The target is a MazG-like family protein from the Brucella/Ochrobactrum group.

Target sequence: MNMNTLRAANFARDQEWNTGSERVSMTFRATELAGEVGEACNVIKKLERERIGLVGSRDTKEHLAEELADTVICTDLIAMDAGIDLDAAIAAKFNATSEKNGLATRLSISPATALPFEATPEMVKAALDIVWEESETHDDLVSRLWRAMAAAALAPTPNGADYG

Starting binder: MKFVLFFETKNKAIAVFEIEGPNGEPIAVLIGDIKEEGDSEEDDKYRLMIYFYYPNGQVLPINANLTKEEYEEKVKALKKLVEEAKQ

Computed backbone of the complex, before any changes:
Amino acid sequence: MNMNTLRAANFARDQEWNTGSERVSMTFRATELAGEVGEACNVIKKLERERIGLVGSRDTKEHLAEELADTVICTDLIAMDAGIDLDAAIAAKFNATSEKNGLATRLSISPATALPFEATPEMVKAALDIVWEESETHDDLVSRLWRAMAAAALAPTPNGADYG
Amino acid sequence: MKFVLFFETKNKAIAVFEIEGPNGEPIAVLIGDIKEEGDSEEDDKYRLMIYFYYPNGQVLPINANLTKEEYEEKVKALKKLVEEAKQ
């Protein structure tokens, strides 16, 4: 599963859970994240207890995976609410840390889509014209929208070198 | 087209799929058919959401208004698409 699929799923599930007029606050989500981090730490402590032979309750790598997954999901929910492009932020931070420490390792940013970072007015108009003029199935609509938006993004920029 | 999730409530039908972009990159597509209840049935509004989520973190949201008849048709079509994608 890719991070963009997680973002879409998080948005969808948030729509399912939030049926009322009140939105979950950023503070609420931060509290949830802290809780999940705490649970992960508790599991790590038990795994370390076992490694060094201390007496006490045990835990599993499988349980750690569940708690770590919860932290990632919660982190993405916060980024979603804040309007943060988390993939871009992760790549920028990872690469900056590598540079600061004289390391060569870099995260490759996913191959650039031909699409601009935000929909241009031309892309929005093309999409809306299709949506309003055709009552086809969602599959046909999605395919046409994708092709129309990709075509708009790949078109040469008029006098574009001057716009910078 | 790969199925990811679907749910339906009284007022919402939302699905997520993965499609392949022109360069083979995975793109997530959210399709939502939404009823927004007004004070009376005559004040109800209907909306289509089609959101594209790209591997580089871009999100391209497309929203459109629907008539009641279009909404009803698109919910049925979305359910059919979900069934086809699960195969």
């Amino acid at each position: 599963m890719n991070m963009n699929t997680l973002r879409a799923a998080n948005f969808a599930r948030d729509q399912e859970w939030n049926t009322g007029s009140e939105r979950v606050s950023m503070t609420f989500r931060a509290t949830e994240l802290a809780g999940e981090v705490g649970e992960a730490c508790n599991v790590i402590k038990k795994l370390e207890r076992e490694r060094i032979g201390l007496v006490g309750s045990r835990d599993t790598k499988e349980h750690l995976a569940e708690e770590l997954a919860d932290t990632v999901i919660c982190t993405d929910l916060i980024a979603m609410d804040a309007g943060i492009d988390l993939d871009a932020a992760i790549a920028a931070k990872f690469n900056a840390t590598s540079e600061k420490n004289g390391l060569a390792t870099r995260l490759s940013i996913s191959p650039a889509t031909a699409l601009p970072f935000e929909a241009t007015p031309e892309m929005v108009k093309a999409a809306l014209d299709i949506v309003w003029e055709e009552s086809e199935t969602h599959d046909d609509l999605v395919s046409r929208l994708w092709r129309a938006m990709a075509a708009a993004a790949l078109a040469p920029t008029p006098n574009g070198a001057d716009y910078g | 087209m790969k199925f990811v999730l679907f749910f339906e409530t009284k007022n919402k039908a939302i699905a997520v799929f993965e499609i392949e972009g022109p360069n083979g990159e995975p793109i997530a597509v959210l399709i939502g058919d939404i009823k927004e209840e007004g004070d009376s049935e005559e004040d109800d509004k209907y909306r289509l959401m089609i959101y594209f989520y790209y591997p580089n973190g871009q999100v391209l949201p497309i929203n459109a208004n629907l008539t009641k008849e279009e909404y009803e048709e698109k919910v049925k079509a979305l359910k059919k698409l979900v069934e086809e994608a699960k195969q």

All structures and binding outcomes described here were predicted by computation, and none was measured.

## Variant 1: position 60

Binder leucine 60, on strand 5, was mutated to isoleucine. The leucine had rested against target Glu118, Ala119, Met123 and Met149. The calculation had no real preference, so the starting design remained the parent. Ile60 touched target Leu115 instead, which suggests that either branched hydrocarbon could find a comparable fit on this surface.

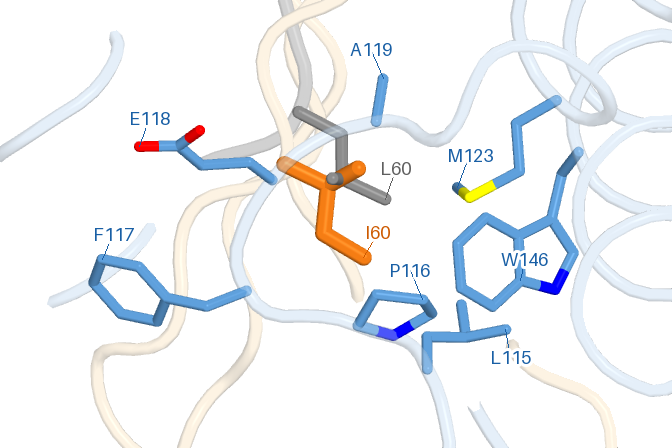
Leucine 60 to isoleucine, with the old side chain in gray, the new in orange, and target residues including Leu115 and Met123 in blue. Here and below, any dashes link polar atoms that lie close in one sampled model; only those that persist from model to model count as bonds in the text.

## Variant 2: positions 5, 54 and 65

This variant changed leucine 5 to alanine, tyrosine 54 to leucine and asparagine 65 to aspartate. On strand 1, Leu5 had contacted target Ala9 and Ala12; on strand 4, Tyr54 had met target Thr113, Leu115 and Trp146. Asn65, on strand 5, had no steady partner.

By the model, the variant was less likely to bind, and it was dropped. It could not be placed reliably on the target, so contacts could not explain the loss.

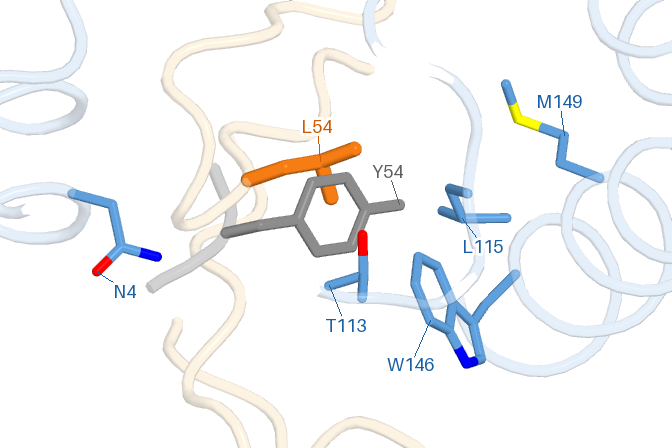
Tyrosine 54 to leucine, beside target Thr113, Leu115 and Trp146.

## Variant 3: strand 3 and the helix

Strand 3 received isoleucine 31 to lysine and aspartate 33 to lysine, and the helix alanine 77 to valine and leucine 78 to alanine. Ile31 had lain against target Val142 and Ala77 had grazed target His138; the others had no lasting contact.

The calculation strongly disfavored the set, and the parent stayed. No dependable complex emerged. Placing a charge beside the target's nonpolar Val142 may have been costly, as may shortening a leucine in the binder's helix.

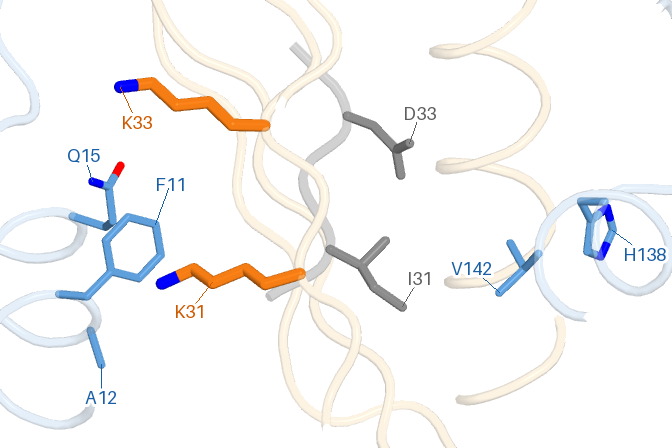
Isoleucine 31 and aspartate 33, each to lysine, with target Phe11, His138 and Val142.

## Variant 4: positions 12, 14, 31 and 64

The mutations were lysine 12 to glutamate, isoleucine 14 to valine, isoleucine 31 to phenylalanine and alanine 64 to glutamine. From strand 2, Lys12 had hydrogen-bonded to the backbone of target Gln15, a residue Ile14 also touched. Ile31 had met target Val142, and Ala64 had brushed target Leu128.

This combination was far less likely to bind, by the model, and was discarded. Its placement was uncertain. A glutamate side chain cannot donate lysine's hydrogen bond, which is one possible cause among several.

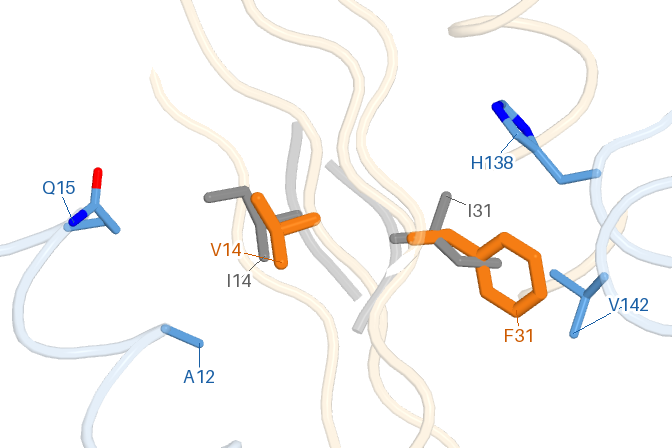
Isoleucine 31 to phenylalanine and isoleucine 14 to valine, overlaid on the parent's pose near target Val142 and Gln15.

## Variant 5: position 58

On strand 5, glutamine 58 was changed to proline. The glutamine had only skimmed target Asp85, Thr113 and Leu115. The calculation favored the mutation, and this variant became the parent.

Pro58 settled against target Thr113 and Phe117, while binder Leu60 lost target Glu118. A compact, rigid ring probably suited this target loop better than a flexible side chain that was scarcely engaged.

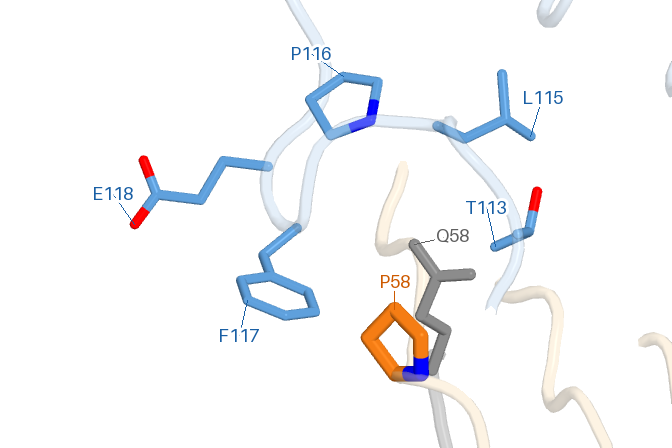
Glutamine 58 to proline, alongside target Thr113, Leu115 and Phe117.

## Variant 6: positions 22, 33 and 54

Proline 22 to glutamate, in a loop, came with aspartate 33 to leucine and tyrosine 54 to leucine. Pro22 had touched target Trp146, Tyr54 had touched target Leu115 and Trp146, and Asp33 had no stable contact. By the model, the result was more likely to bind, and all three mutations were carried forward.

Glu22 had no steady partner, Leu54 kept target Trp146, and Leu33 just reached target Trp132. Binder Ile31 and Leu48 now also met Trp132, and binder Phe17 gained target Val142. Meanwhile, binder Leu60, Glu70 and Lys74 lost target Met123, Trp132 and Val131, respectively. A more hydrophobic setting for Trp132 plausibly helped, although no single mutation can be credited.

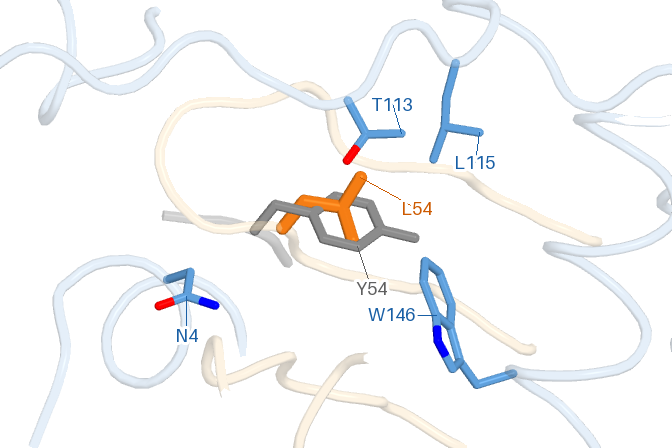
Tyrosine 54 to leucine, with target Leu115 and Trp146.

## Variant 7: positions 7, 54 and 74

This variant combined phenylalanine 7 to tyrosine, leucine 54 to asparagine and lysine 74 to valine. Phe7, on strand 1, had covered target Ala12, Gln15 and Glu16. Leu54 had met target Trp146, and Lys74, in the helix, target Trp132.

It was heavily disfavored by the calculation and was not kept. With no trustworthy pose, the cause remained open, but the new hydroxyl and amide may have been shielded from water without finding hydrogen-bond partners.

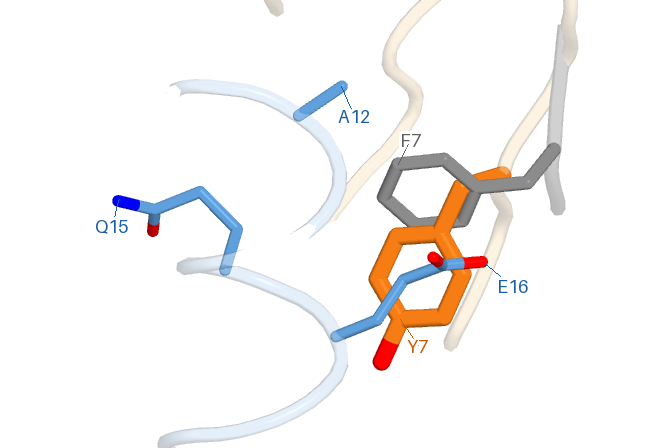
Phenylalanine 7 to tyrosine, by target Ala12, Gln15 and Glu16.

## Variant 8: positions 5, 16, 17 and 54

Here leucine 5 went to valine, valine 16 to threonine, phenylalanine 17 to histidine and leucine 54 to asparagine. Leu5 had contacted target Ala9 and Ala12, and Leu54 target Trp146. On strand 2, Val16 and Phe17 had met target Ala8 and Val142, respectively.

The model made binding much less likely, leaving the parent in place. No reliable arrangement was found. Three nonpolar contact residues had become polar at once, which probably undermined packing against the target's helices.

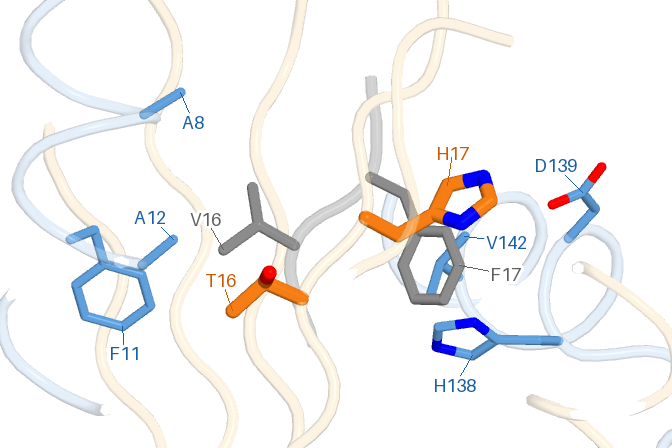
Phenylalanine 17 to histidine and valine 16 to threonine, near target Val142 and Ala8.

## Variant 9: strand 4

Strand 4 took methionine 49 to arginine, phenylalanine 52 to alanine and tyrosine 53 to histidine. Met49 had touched target Phe11, and Phe52 target Leu145, Trp146 and Met149. Tyr53 had lain along target Asn4, Arg7 and Ala8, its backbone hydrogen-bonding to Asn4.

The calculation disfavored this by a wide margin, and it was set aside. The binding geometry was unresolved. Removing a well-packed ring and introducing a charge near target Phe11 were both plausible penalties.

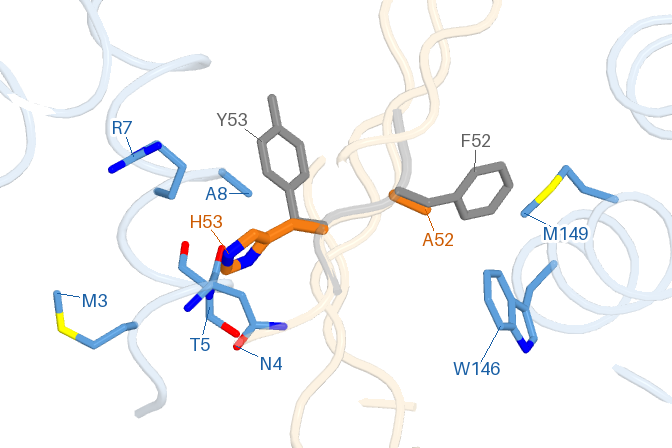
Tyrosine 53 to histidine and phenylalanine 52 to alanine, superimposed on the parent's pose with target Asn4, Arg7, Trp146 and Met149.

## Variant 10: positions 7, 26 and 27

Phenylalanine 7 to histidine accompanied proline 26 to glutamine and isoleucine 27 to glutamine. Phe7 had covered target Ala12, Gln15 and Glu16. On strand 3, Pro26 had touched target Asn2 and hydrogen-bonded through its backbone to target Asn4, while Ile27 had met target Trp146.

Binding became far less likely, by the model, and the parent stood. The new contacts could not be established, though exchanging nonpolar surface for polar groups was again a reasonable suspect.

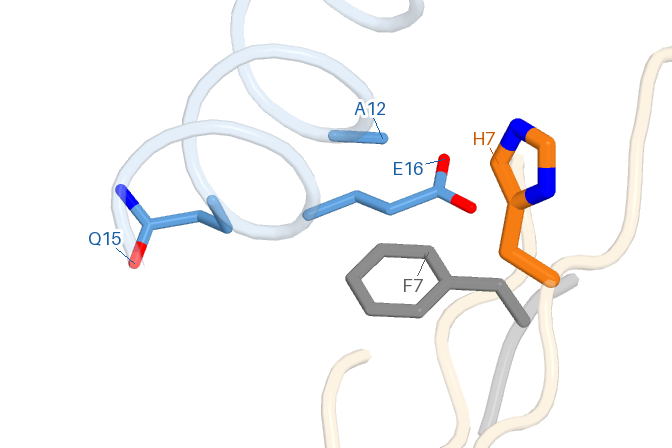
Phenylalanine 7 to histidine, next to target Ala12, Gln15 and Glu16.

## Variant 11: positions 31, 52 and 60

The mutations were isoleucine 31 to phenylalanine, phenylalanine 52 to tyrosine and leucine 60 to methionine. Ile31 had contacted target Trp132; Phe52, target Leu145, Trp146 and Met149; and Leu60, target Leu115 and Met149. The calculation disfavored the variant, so it was not adopted.

Phe31 traded target Trp132 for Leu145, Tyr52 lost Leu145, and Met60 added target Met123. Binder Leu48, Ile50 and Leu81 lost target Trp132, Leu145 and Leu141, respectively. Added bulk may have disturbed an already close fit.

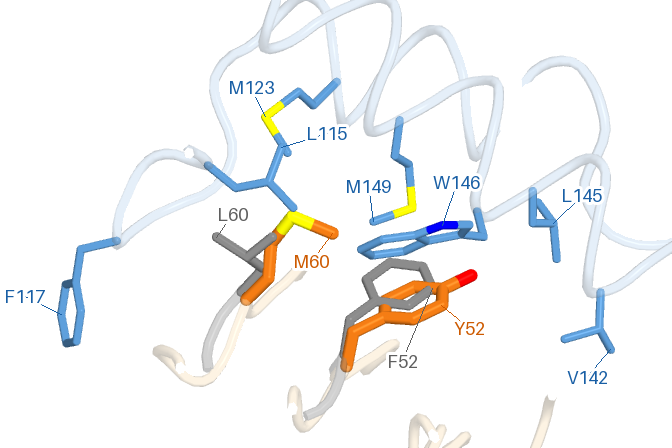
Leucine 60 to methionine and phenylalanine 52 to tyrosine, among target Met123, Leu145, Trp146 and Met149.

## Variant 12: positions 5, 31 and 57

Leucine 5 to alanine was joined by isoleucine 31 to valine and glycine 57 to alanine. Leu5 had touched target Ala9 and Ala12, and Ile31 target Trp132. Gly57, on strand 5, had grazed target Asp85 and Ala112. The variant was strongly disfavored by the calculation and dropped.

Neither Ala5 nor Val31 held a contact, and binder Phe17 and Ala77 lost target Val142 and Trp132, respectively. New hydrogen bonds, from Ala57's backbone to target Asp85 and elsewhere to target Gln15 and Asp87, apparently did not compensate for the lost packing.

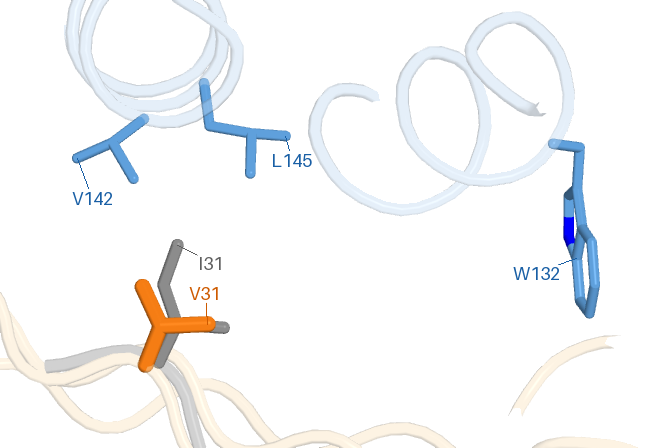
Isoleucine 31 to valine, with target Trp132, Val142 and Leu145.

## Variant 13: position 5

Leucine 5 to alanine was then tested alone, shortening the side chain that had met target Ala9 and Ala12. By the model, binding was about as likely as before, and the parent was retained.

Ala5 had no steady contact, while binder Leu60 regained target Glu118. Leu5 therefore seemed dispensable, pointing to Val31, Ala57 or the combination as the problem in variant 12.

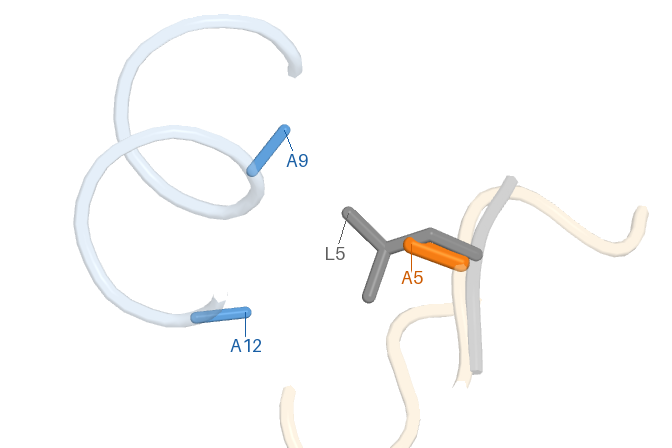
Leucine 5 to alanine, opposite target Ala9 and Ala12.

## Variant 14: positions 19, 56 and 80

This variant carried isoleucine 19 to aspartate, asparagine 56 to histidine and lysine 80 to histidine. Ile19, on strand 2, had rested on target Val142 and Trp146. Loop residue Asn56 had brushed target Asp87, Ser110 and their surroundings; Lys80, in the helix, had no regular partner.

The calculation sharply disfavored it, and the parent stayed. Asp19 hydrogen-bonded to target Ser143, His56 met target Asp87, Ile109 and Ser110, and His80 remained unengaged. The aspartate's bond was probably a poor exchange for hydrophobic cover, though that mutation was not isolated.

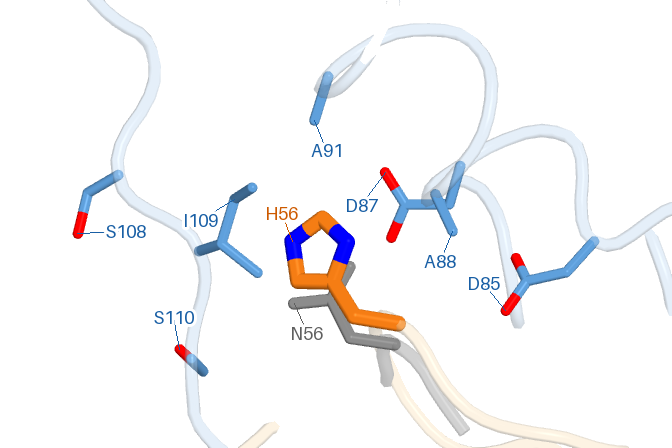
Asparagine 56 to histidine, near target Asp87, Ile109 and Ser110.

## Variant 15: positions 14, 48 and 50

Isoleucine 14 to threonine came with leucine 48 to methionine and isoleucine 50 to tyrosine. Ile14 had touched target Ala12 and Gln15. On strand 4, Leu48 had met target Trp132, and Ile50 target Leu145. The model rated this variant much less likely to bind, and it went no further.

Thr14 only grazed target Ala12, Met48 lost steady contact, and Tyr50 stayed on target Leu145. Thinner packing at two sites could explain the decline, and the tyrosine's bulk may have contributed.

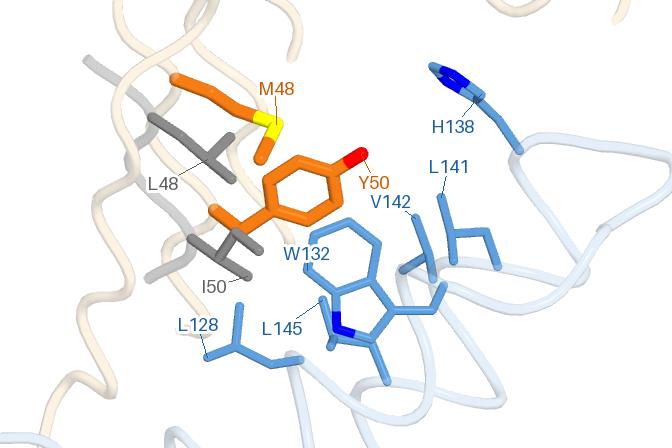
Isoleucine 50 to tyrosine and leucine 48 to methionine, beside target Trp132 and Leu145.

## Variant 16: strand 5 and the helix

Strand 5 received proline 58 to glutamine, leucine 60 to isoleucine and isoleucine 62 to methionine, and the helix glutamate 73 to lysine. In this parent, Pro58 had only skimmed target Pro116 and Phe117. Leu60 had met target Leu115 and Met149, Ile62 had met target Val124, and Glu73 had no steady contact. The calculation favored the variant, and all four mutations were kept.

The restored Gln58 hydrogen-bonded to target Thr113 and the backbone of Leu115 and Pro116, and lay against Phe117. Ile60 touched target Leu115 and Glu118, Met62 spanned target Ala119, Val124 and Met149, and Lys73 reached the oppositely charged target Glu133. Binder Pro61 gained a backbone-to-backbone hydrogen bond with target Ala119, although binder Phe52 lost target Leu145.

Proline had earlier outperformed glutamine at 58, and Ile60 alone had been neutral. The gain thus probably depended on context, perhaps a closer seating of strand 5 along the target loop.

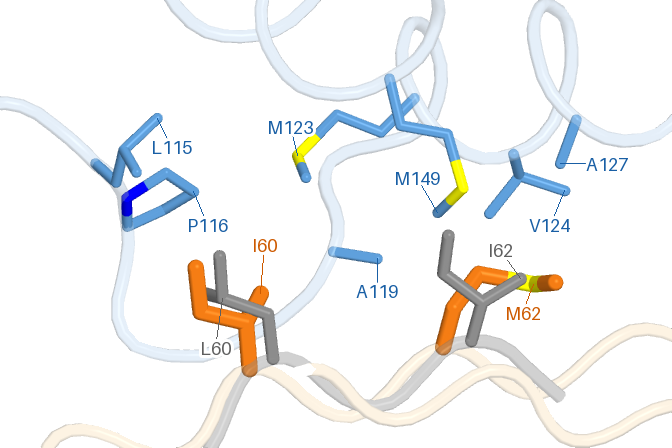
Isoleucine 62 to methionine and leucine 60 to isoleucine, with target Leu115, Ala119, Val124 and Met149.

## What the predictions favor

Variant 16 was the best design overall and, by the model, far more likely to bind than the starting binder.

Final binder: MKFVLFFETKNKAIAVFEIEGENGEPIAVLIGLIKEEGDSEEDDKYRLMIYFYLPNGQVIPMNANLTKEEYEKKVKALKKLVEEAKQ

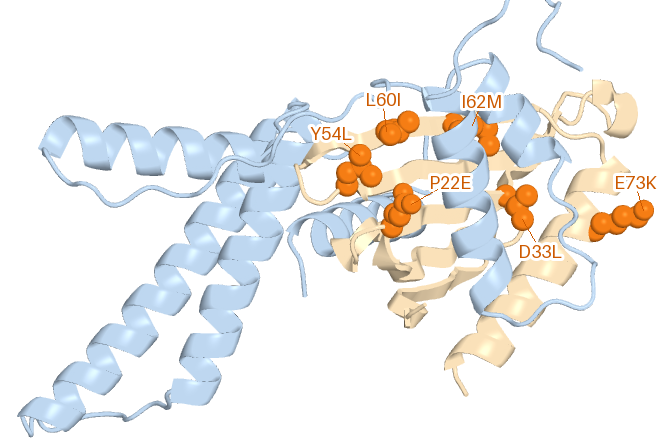
The final complex, with the target in pale blue, the binder in pale orange and side chains that differ from the start as orange spheres.

The predictions favored a largely hydrophobic binder sheet against the target's helices. Binder Phe7, Ile14, Val16, Leu30, Met49, Tyr51 and Tyr53 covered the target helix from Asn4 to Glu16. Binder Phe17, Ile19, Ile27, Ile50, Phe52 and Leu54 covered target Val142, Leu145, Trp146 and Met149, while binder Ile31 and Leu48 gave target Trp132 aliphatic partners. On strand 5, the favored combination was a hydrogen-bonding glutamine at 58 with nonpolar side chains at 60 and 62, accompanied by lysine at 73 in the helix.

Binder position 5 tolerated alanine, and 60 accepted leucine or isoleucine. The calculations argued against sets that put polar or charged groups at binder positions 7, 14, 16, 17, 19, 27, 31, 49 or 54, or that resized Ile31 or Phe52. Those warnings came from combined mutations, so they apply more firmly to the pattern than to any one position. Overall, the predictions favored adding hydrogen bonds only while the nonpolar packing stayed largely intact.